How does a small protein hold on to a surface that is part bare backbone, part grease and part charge? That is the problem posed by this site on an archaeal D,D-heptose 1,7-bisphosphate phosphatase, where a strand bearing arginines runs beside a helix with exposed leucines. Every structure and binding effect we will discuss is computed, and none is measured.

Here is the target: MSVHRAVFLDRDGVLTREKLDYVRTPEELEILPAIEAPLQEIRRRGFRIVIITNQSVVGRGLATDREMSRIHEKLRSELARLGCSVDGIYYCPHRPEEECSCRKPKPGLILRAADELGIDVARSYMIGDKEIDMEAARRAGCRGIRVPTNGTGLGEAVRNIALAEELSGK

And here is our starting minibinder: MRKIYLNRRGEVQAYVLDRDGRTLIYLRLNARDDRDFRDFVDFFRDHFGGRDDRIEVRNDRRDDRFDDRR

Structure prediction before any mutation:
Amino acid sequence: MSVHRAVFLDRDGVLTREKLDYVRTPEELEILPAIEAPLQEIRRRGFRIVIITNQSVVGRGLATDREMSRIHEKLRSELARLGCSVDGIYYCPHRPEEECSCRKPKPGLILRAADELGIDVARSYMIGDKEIDMEAARRAGCRGIRVPTNGTGLGEAVRNIALAEELSGK
Amino acid sequence: MRKIYLNRRGEVQAYVLDRDGRTLIYLRLNARDDRDFRDFVDFFRDHFGGRDDRIEVRNDRRDDRFDDRR
């Protein structure tokens, strides 16, 4: 029985700067500005925070799963320094042509996180910067909210969650 | 100008789109009857729709083909 609600978040373009090149080391990871208060508000509202990201850099052989683990350890540490704990980080390592079950816009990562963490996707939100994020949300049966890539739109996204909760809660 | 689509197929599915047709907000709502559905439409009009926005009620699934060649 799923008892938790979550905000699923893309990594690149939403929490960290999306770059033209791949992020392959922790040193290349850059936290975007203006994410602290929105993340704290998500937590205050009782949502789990779960990161869902496509990382084809691994399937292309340009980074290993071990290197990705180190990148995500740094990400957790940086977010913890901002007072924000993350309940899970899920990534798809595959290239688009591998036809896996997890690469967004497929819902596989969201559904796996929901199963492992006891999340009710129907009362949960996906925040992403691309149409594939919105489509992954739709296919998973959860709600979707878009933000501009590399912007400061996370605060507005959280305000839209608040409005949607008001609509649902009555 | 943004477009707002409501697609009643079992659950109410609400889409707020930008002028290029990209999804800004996607919500799933539970309407028990036609009154609930009308209340959701009014809520969307009041909170997300501007004077220049349009609300379309749809019962068809949107085309979701994506270019995934990167």
């Amino acid at each position: 029985m799923s008892v938790h609600r979550a905000v699923f978040l893309d990594r690149d373009g939403v929490l960290t700067r999306e770059k033209l090149d791949y992020v392959r080391t922790p040193e290349e990871l850059e936290i975007l500005p203006a994410i602290e208060a929105p993340l704290q508000e998500i937590r205050r509202r009782g949502f789990r925070i779960v990161i869902i990201t496509n990382q084809s850099v691994v399937g292309r052989g340009l980074a290993t799963d071990r290197e990705m683990s180190r990148i995500h350890e740094k990400l957790r540490s940086e977010l913890a320094r901002l007072g924000c704990s993350v309940d899970g980080i899920y990534y798809c390592p595959h290239r688009p042509e591998e036809e896996c079950s997890c690469r967004k816009p497929k819902p596989g990562l969201i559904l796996r996180a929901a199963d492992e963490l006891g999340i009710d996707v129907a009362r949960s939100y996906m925040i992403g910067d691309k149409e594939i994020d919105m489509e992954a949300a739709r296919r998973a049966g959860c709600r979707g909210i878009r933000v501009p890539t590399n912007g400061t739109g996370l605060g507005e996204a959280v305000r839209n969650i608040a409005l949607a909760e008001e609509l649902s809660g009555k | 100008m943004r477009k707002i689509y409501l697609n009643r197929r079992g659950e109410v599915q609400a889409y707020v789109l930008d002028r290029d047709g990209r999804t800004l907000i996607y919500l799933r709502l539970n309407a028990r009857d036609d009154r609930d559905f009308r209340d959701f439409v009014d809520f969307f009009r009041d909170h997300f729709g501007g004077r220049d926005d349009r609300i379309e009620v749809r019962n068809d699934r949107r085309d979701d083909r994506f270019d995934d060649r990167r």

The binder has 70 residues, so any residue numbered above that belongs to the target. The binder's third strand pairs with the target's backbone at Gly144 and Arg146, while its helix and the following loop lie against Leu163 and Leu167. Each step alters the best design so far, which we call the parent.

We begin with Ile25Pro, in the third strand, where isoleucine rests against the target's Asn160. This substitution is likely a major setback. No reliable binding pose emerges, probably because proline lacks an amide hydrogen and distorts the strand that pairs with the target.

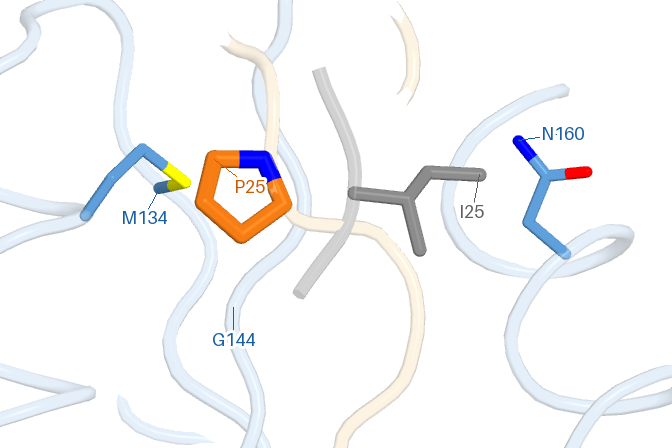
Ile25Pro is laid onto the parent's pose, with the old side chain gray, the new one orange, and target residues Met134, Gly144 and Asn160 blue. In every panel, a dashed line is a polar contact in that particular model; only those that persist from model to model count as bonds in the text.

Next come Gln13Asp, Tyr26Trp, Asp36Gln and Phe40Lys. Tyr26 lies against Arg138 and Arg143 and pairs with Gly144, Phe40 touches Leu167, and the other two have no lasting target contact. The variant's predicted grip is tighter than before, and it becomes the parent. Trp26 keeps the tyrosine's contacts and adds Gly141 and Cys142. In the binder's helix, Gln36 hydrogen-bonds to the backbone of Lys170, which Lys40 and Phe43 now also touch. The broader ring and the hold on the target's tail may both help, but we cannot divide the credit.

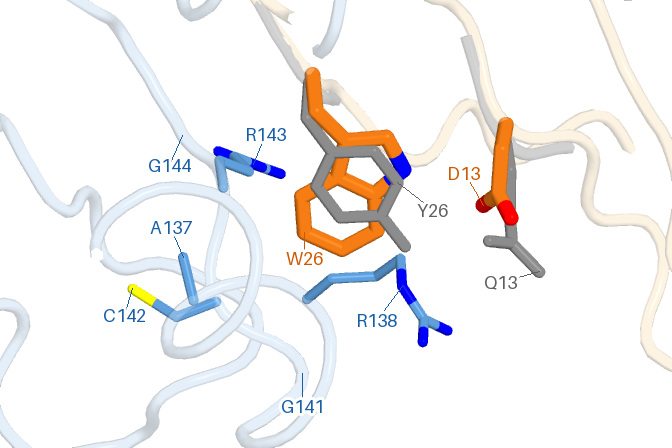
Tyr26Trp and Gln13Asp appear with target residues including Arg138, Gly141, Cys142 and Arg143.

Now take Tyr15Gln, in the second strand, where tyrosine only grazes Arg138. This weakens predicted affinity. Gln15 makes no lasting target contact, and Trp26 loses Gly141, so the tyrosine may help position the tryptophan.

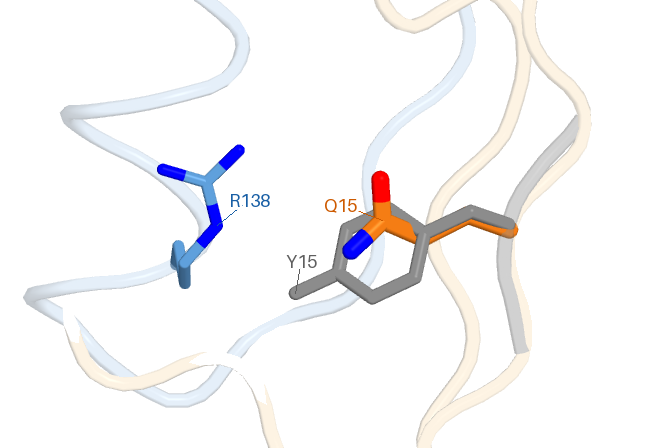
Tyr15Gln appears with the target's Arg138.

The next step combines Arg22Leu, Ile25Glu, Leu27Ile and Gln36Asn. In the parent, Arg22 sits against the like-charged Arg146, Ile25 touches Asn160, Leu27 meets Arg143 and Ala164, and Gln36 bonds to Lys170. The set is likely a large setback. No convincing complex forms; burying a carboxylate at position 25 is one possible cause.

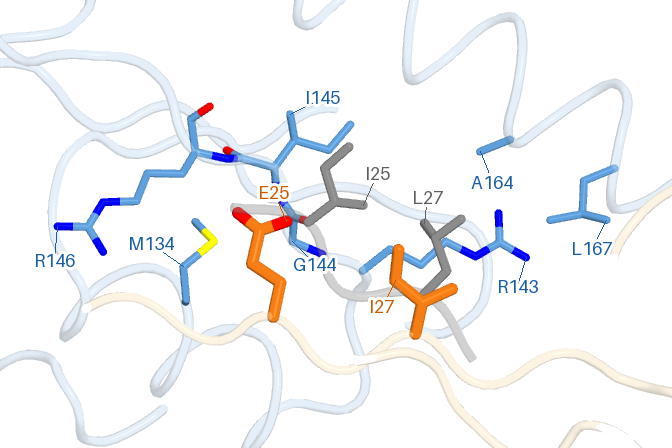
Leu27Ile and Ile25Glu are laid onto the parent's pose near the target's Arg143, Ile145 and Ala164.

Consider Thr23Gln, Leu27Tyr, Lys40Val and His47Trp. Thr23, in a loop, hydrogen-bonds to Glu131 and touches Met134. Leu27 meets Arg143 and Ala164, Lys40 lies along Leu167 and Lys170, and His47 touches Leu163. The modelled grip is far looser than before. There is no dependable pose to inspect, though the larger rings may crowd the target's helix.

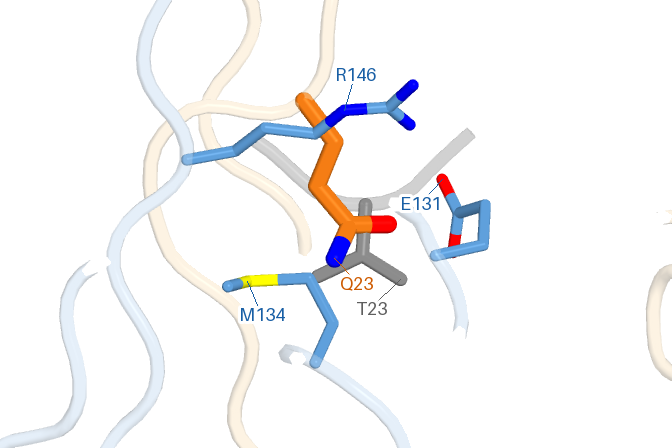
Thr23Gln appears with the target's Glu131, Met134 and Arg146.

What about Arg28Lys, at a strand position that just brushes Arg143? It leaves predicted affinity about as it is, and we keep the parent. The lysine finds no steady partner, suggesting that arginine's guanidinium group adds little here.

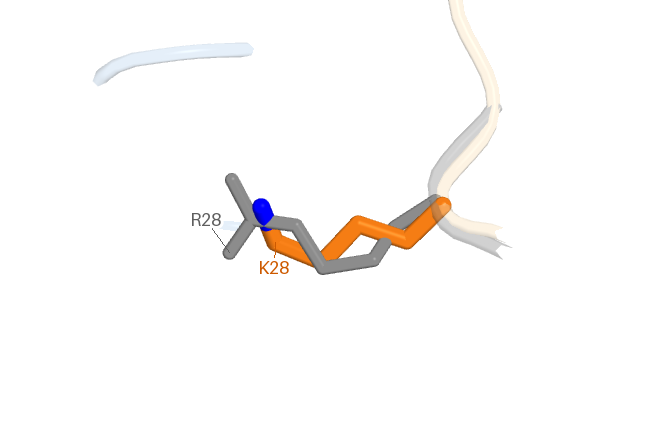
Arg28Lys is shown with no target residue close enough to draw.

We move to Thr23Asn, Trp26Asp, Lys40Ile and Phe48Leu. Thr23 bonds to Glu131, Trp26 spreads from Arg138 to Arg143, Lys40 touches Leu167 and Lys170, and Phe48 covers Leu163 and Ala164. Together these are likely a severe setback, with no clear placement of the binder. Aspartate might seem suited to nearby arginines, but it cannot supply tryptophan's flat surface, which may be part of the trouble.

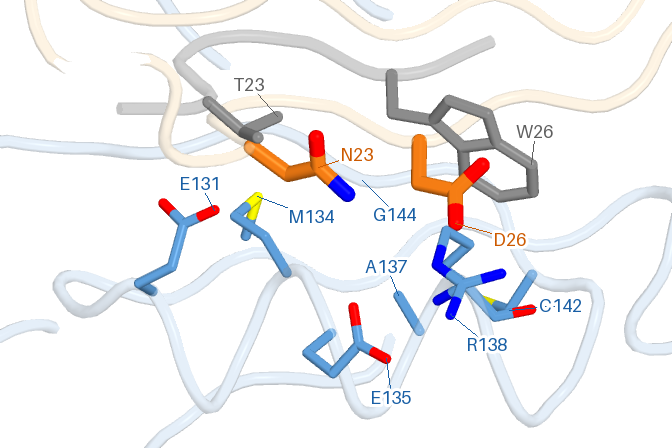
Trp26Asp and Thr23Asn are laid onto the parent's pose near the target's Glu131, Met134 and Arg138.

Then we have Arg22Lys, Leu29Ile, Lys40Glu and Phe43Leu. Arg22 touches Arg146, while the other three all meet Leu167. This variant's computed grip is much looser, and its pose is uncertain. Reversing the charge near the target's tail or shrinking Phe43 could each contribute.

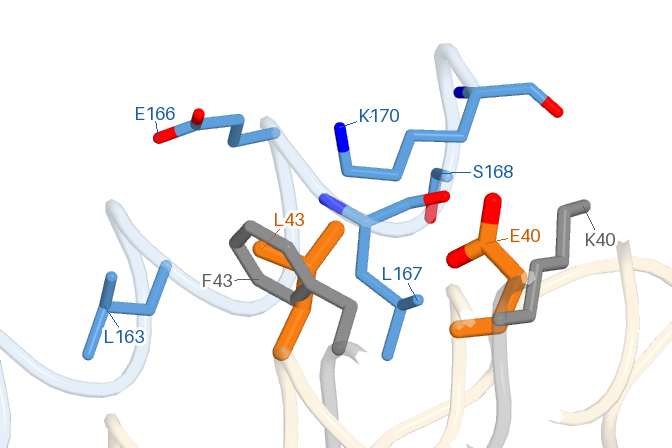
Phe43Leu and Lys40Glu are laid onto the parent's pose beside the target's Leu163, Glu166, Leu167 and Lys170.

Phe43Asn comes alone, replacing a ring on the binder's helix that contacts Leu163, Glu166, Leu167 and Lys170. It sharply weakens predicted affinity, leaving no trustworthy pose. A small polar amide presumably cannot cover those leucines as the ring does.

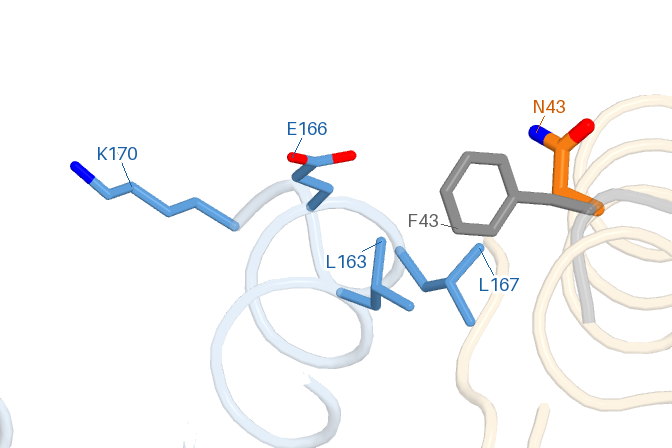
Phe43Asn appears with the target's Leu163, Glu166, Leu167 and Lys170.

Now for Leu24Tyr, Lys40Phe, Phe44Tyr and His47Gly. Leu24 pairs with the backbone of Arg146, Lys40 and Phe44 touch Leu167, and His47 touches Leu163. This combination is likely a big setback, and no settled complex is found. Glycine may loosen the helix, or the hydroxyl at position 44 may be buried without a partner.

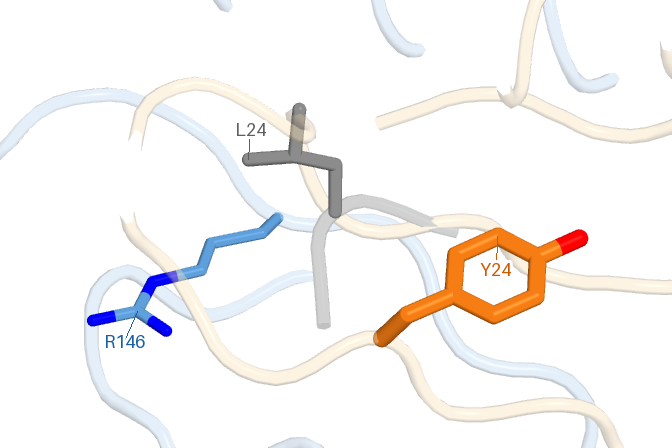
Leu24Tyr is laid onto the parent's pose beside the target's Arg146.

Leu6Arg takes us to the first strand, where leucine has no lasting contact with the target. The predicted grip is far tighter than before, and this variant becomes the parent. Arg6 makes no steady contact either. Yet Ile25 now reaches Ile145, Arg28 gains a backbone hydrogen bond to Arg143, Leu29 reaches Ser168, and Arg22 stops pressing on Arg146. The third strand may be seated better, though the contacts do not explain how Arg6 would cause that.

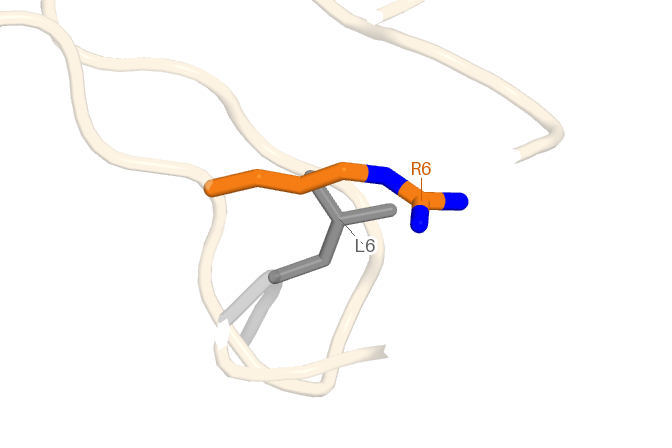
Leu6Arg is shown with no target residue near enough to include.

On this parent we try Arg28Val, Leu29Lys, Phe43Glu and Phe44Asp. Arg28 bonds to Arg143, and the other three gather around Leu167. The set greatly weakens expected affinity and yields no reliable pose. Surrounding a target leucine with charges probably dismantles the nonpolar patch.

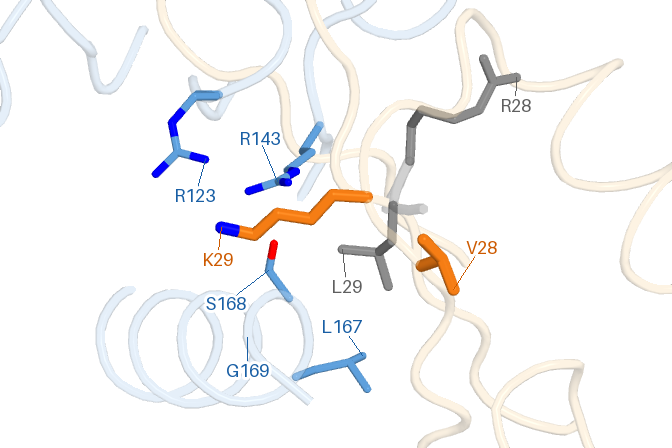
Leu29Lys and Arg28Val are laid onto the parent's pose near the target's Arg143, Leu167 and Ser168.

Leu24Ile moves a methyl branch on a residue whose backbone pairs with Arg146. It is likely a large setback. The pairing survives, but Arg22 presses on Arg146 again, Lys40 loses hydrogen bonds to the backbone of Leu167 and Lys170, and Phe48 loses Leu167. Branching closer to the backbone may shift how the whole binder sits.

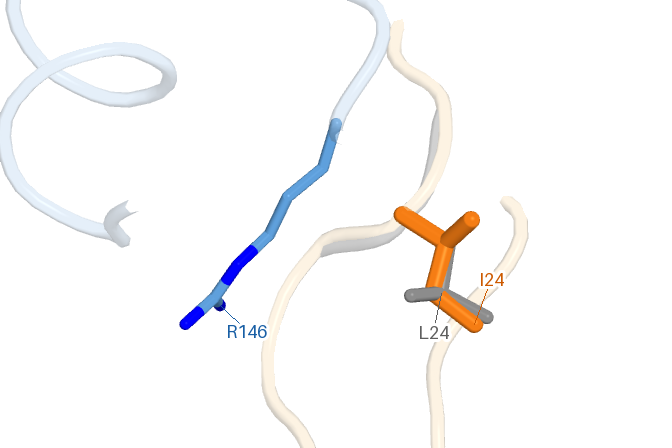
Leu24Ile appears with the target's Arg146.

Next are Trp26Gln, Leu29Pro, Asp39Gly and Lys40Ile. Trp26 covers Arg138 and the target's strand, Leu29 touches Leu167 and Ser168, Asp39 grazes Lys170, and Lys40 bonds to the backbone of Leu167, Ser168 and Lys170. The modelled grip is far looser, with no credible pose. Losing the ring and the amine may both matter, and proline and glycine could unsettle the fold.

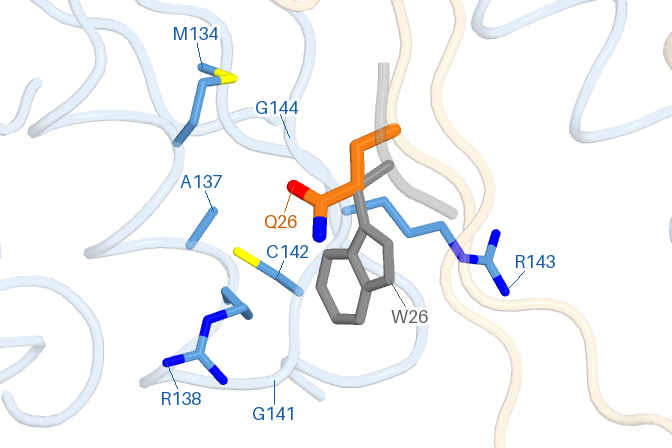
Trp26Gln appears with target residues including Arg138, Gly141, Cys142 and Arg143.

Take Leu24Ser, Ile25Trp, Leu27Glu and Phe44Ile. Leu24 pairs with Arg146, Ile25 touches Ile145 and Asn160, Leu27 meets Arg143 and Ala164, and Phe44 touches Leu167. These substitutions steeply lower predicted affinity, and the binder finds no definite position. Extra bulk and a new charge may fit poorly between the target's strand and helix.

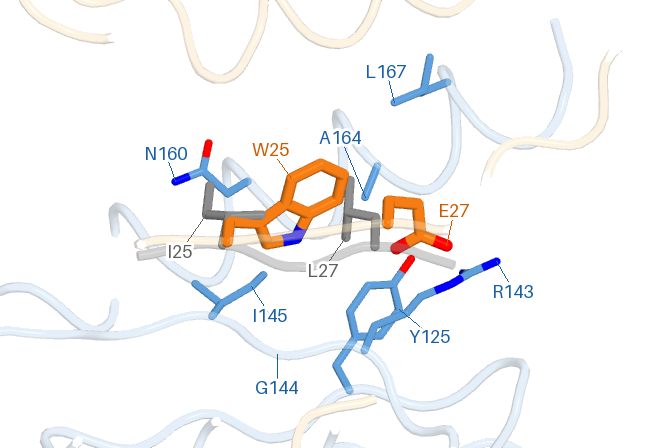
Leu27Glu and Ile25Trp are laid onto the parent's pose near the target's Arg143, Ile145, Asn160 and Ala164.

Another step brings Lys3Tyr, Thr23Ile, Leu24Tyr and Leu27Tyr. Lys3 has no steady target partner, Thr23 bonds to Glu131, Leu24 pairs with Arg146, and Leu27 meets Arg143 and Ala164. The group is likely a major setback. Without a dependable pose we can only suspect the lost threonine hydroxyl or crowding by the tyrosines.

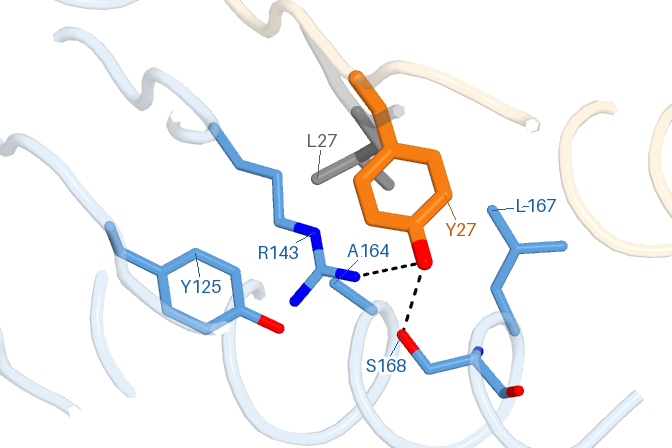
Leu27Tyr appears with target residues including Tyr125, Arg143, Ala164 and Leu167.

Phe48Gln changes the loop residue that covers Leu163, Ala164 and Leu167. The computed grip is much looser than before. Gln48 gains a hydrogen bond to Asn160, but the ring's packing is gone and His47 loses Leu163. That polar bond apparently cannot repay the lost nonpolar contact.

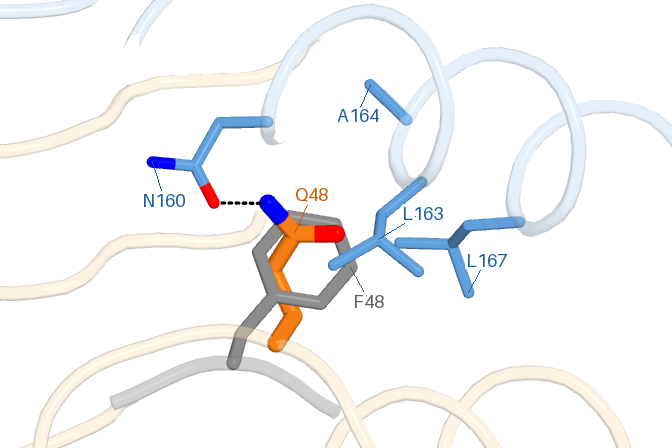
Phe48Gln appears with the target's Asn160, Leu163, Ala164 and Leu167.

Now consider Thr23Asn, Trp26Val, Lys40Leu and Phe48Tyr. The old residues engage, respectively, Glu131, the patch around Arg143, the target's tail, and Leu163 with its neighbours. The combination strongly weakens predicted affinity and gives no convincing complex. Less coverage at position 26 and lost hydrogen bonding at position 40 are plausible causes, though neither is isolated.

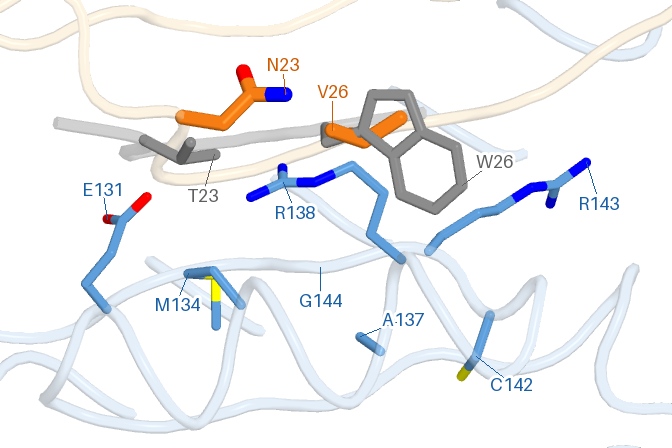
Trp26Val and Thr23Asn are laid onto the parent's pose near the target's Glu131, Met134, Arg138 and Arg143.

So the best design carries Leu6Arg, Gln13Asp, Tyr26Trp, Asp36Gln and Phe40Lys. It is predicted to bind far better than the start, with a confidently modelled interface.

Here is its sequence: MRKIYRNRRGEVDAYVLDRDGRTLIWLRLNARDDRQFRDKVDFFRDHFGGRDDRIEVRNDRRDDRFDDRR

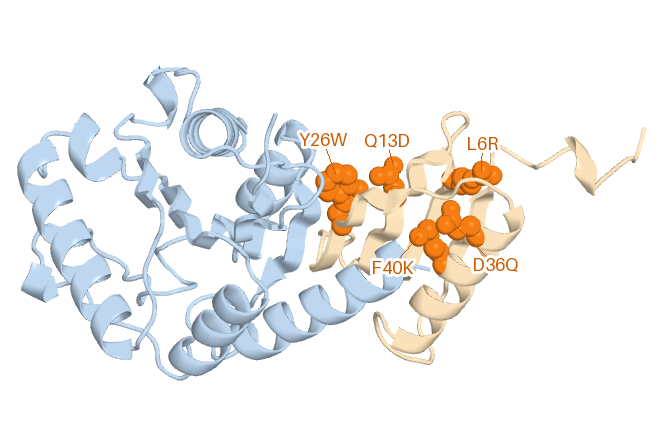
The final complex shows the target in pale blue, the binder in pale orange, and side chains that differ from the start as orange spheres.

What, then, does this target want? The predictions favor a binder strand that pairs with Gly144 and Arg146, with leucine at 24, aliphatic side chains at 25, 27 and 29, and a broad aromatic at 26. Just before that strand, Thr23 offers hydrogen bonds to Glu131. They favor phenylalanines at 43 and 48 over the target's Leu163 and Leu167, supported by Phe44 and His47, and long hydrogen-bond donors at 36 and 40 for the target's tail. Many of these preferences rest on grouped substitutions. The firmest evidence is for positions 24, 43 and 48, and for Arg6 and Tyr15, which seem to act indirectly.

The predictions argue against proline in the pairing strand, isoleucine at 24, and polar replacements for the rings that cover the target's leucines, even when the replacement brings a new hydrogen bond.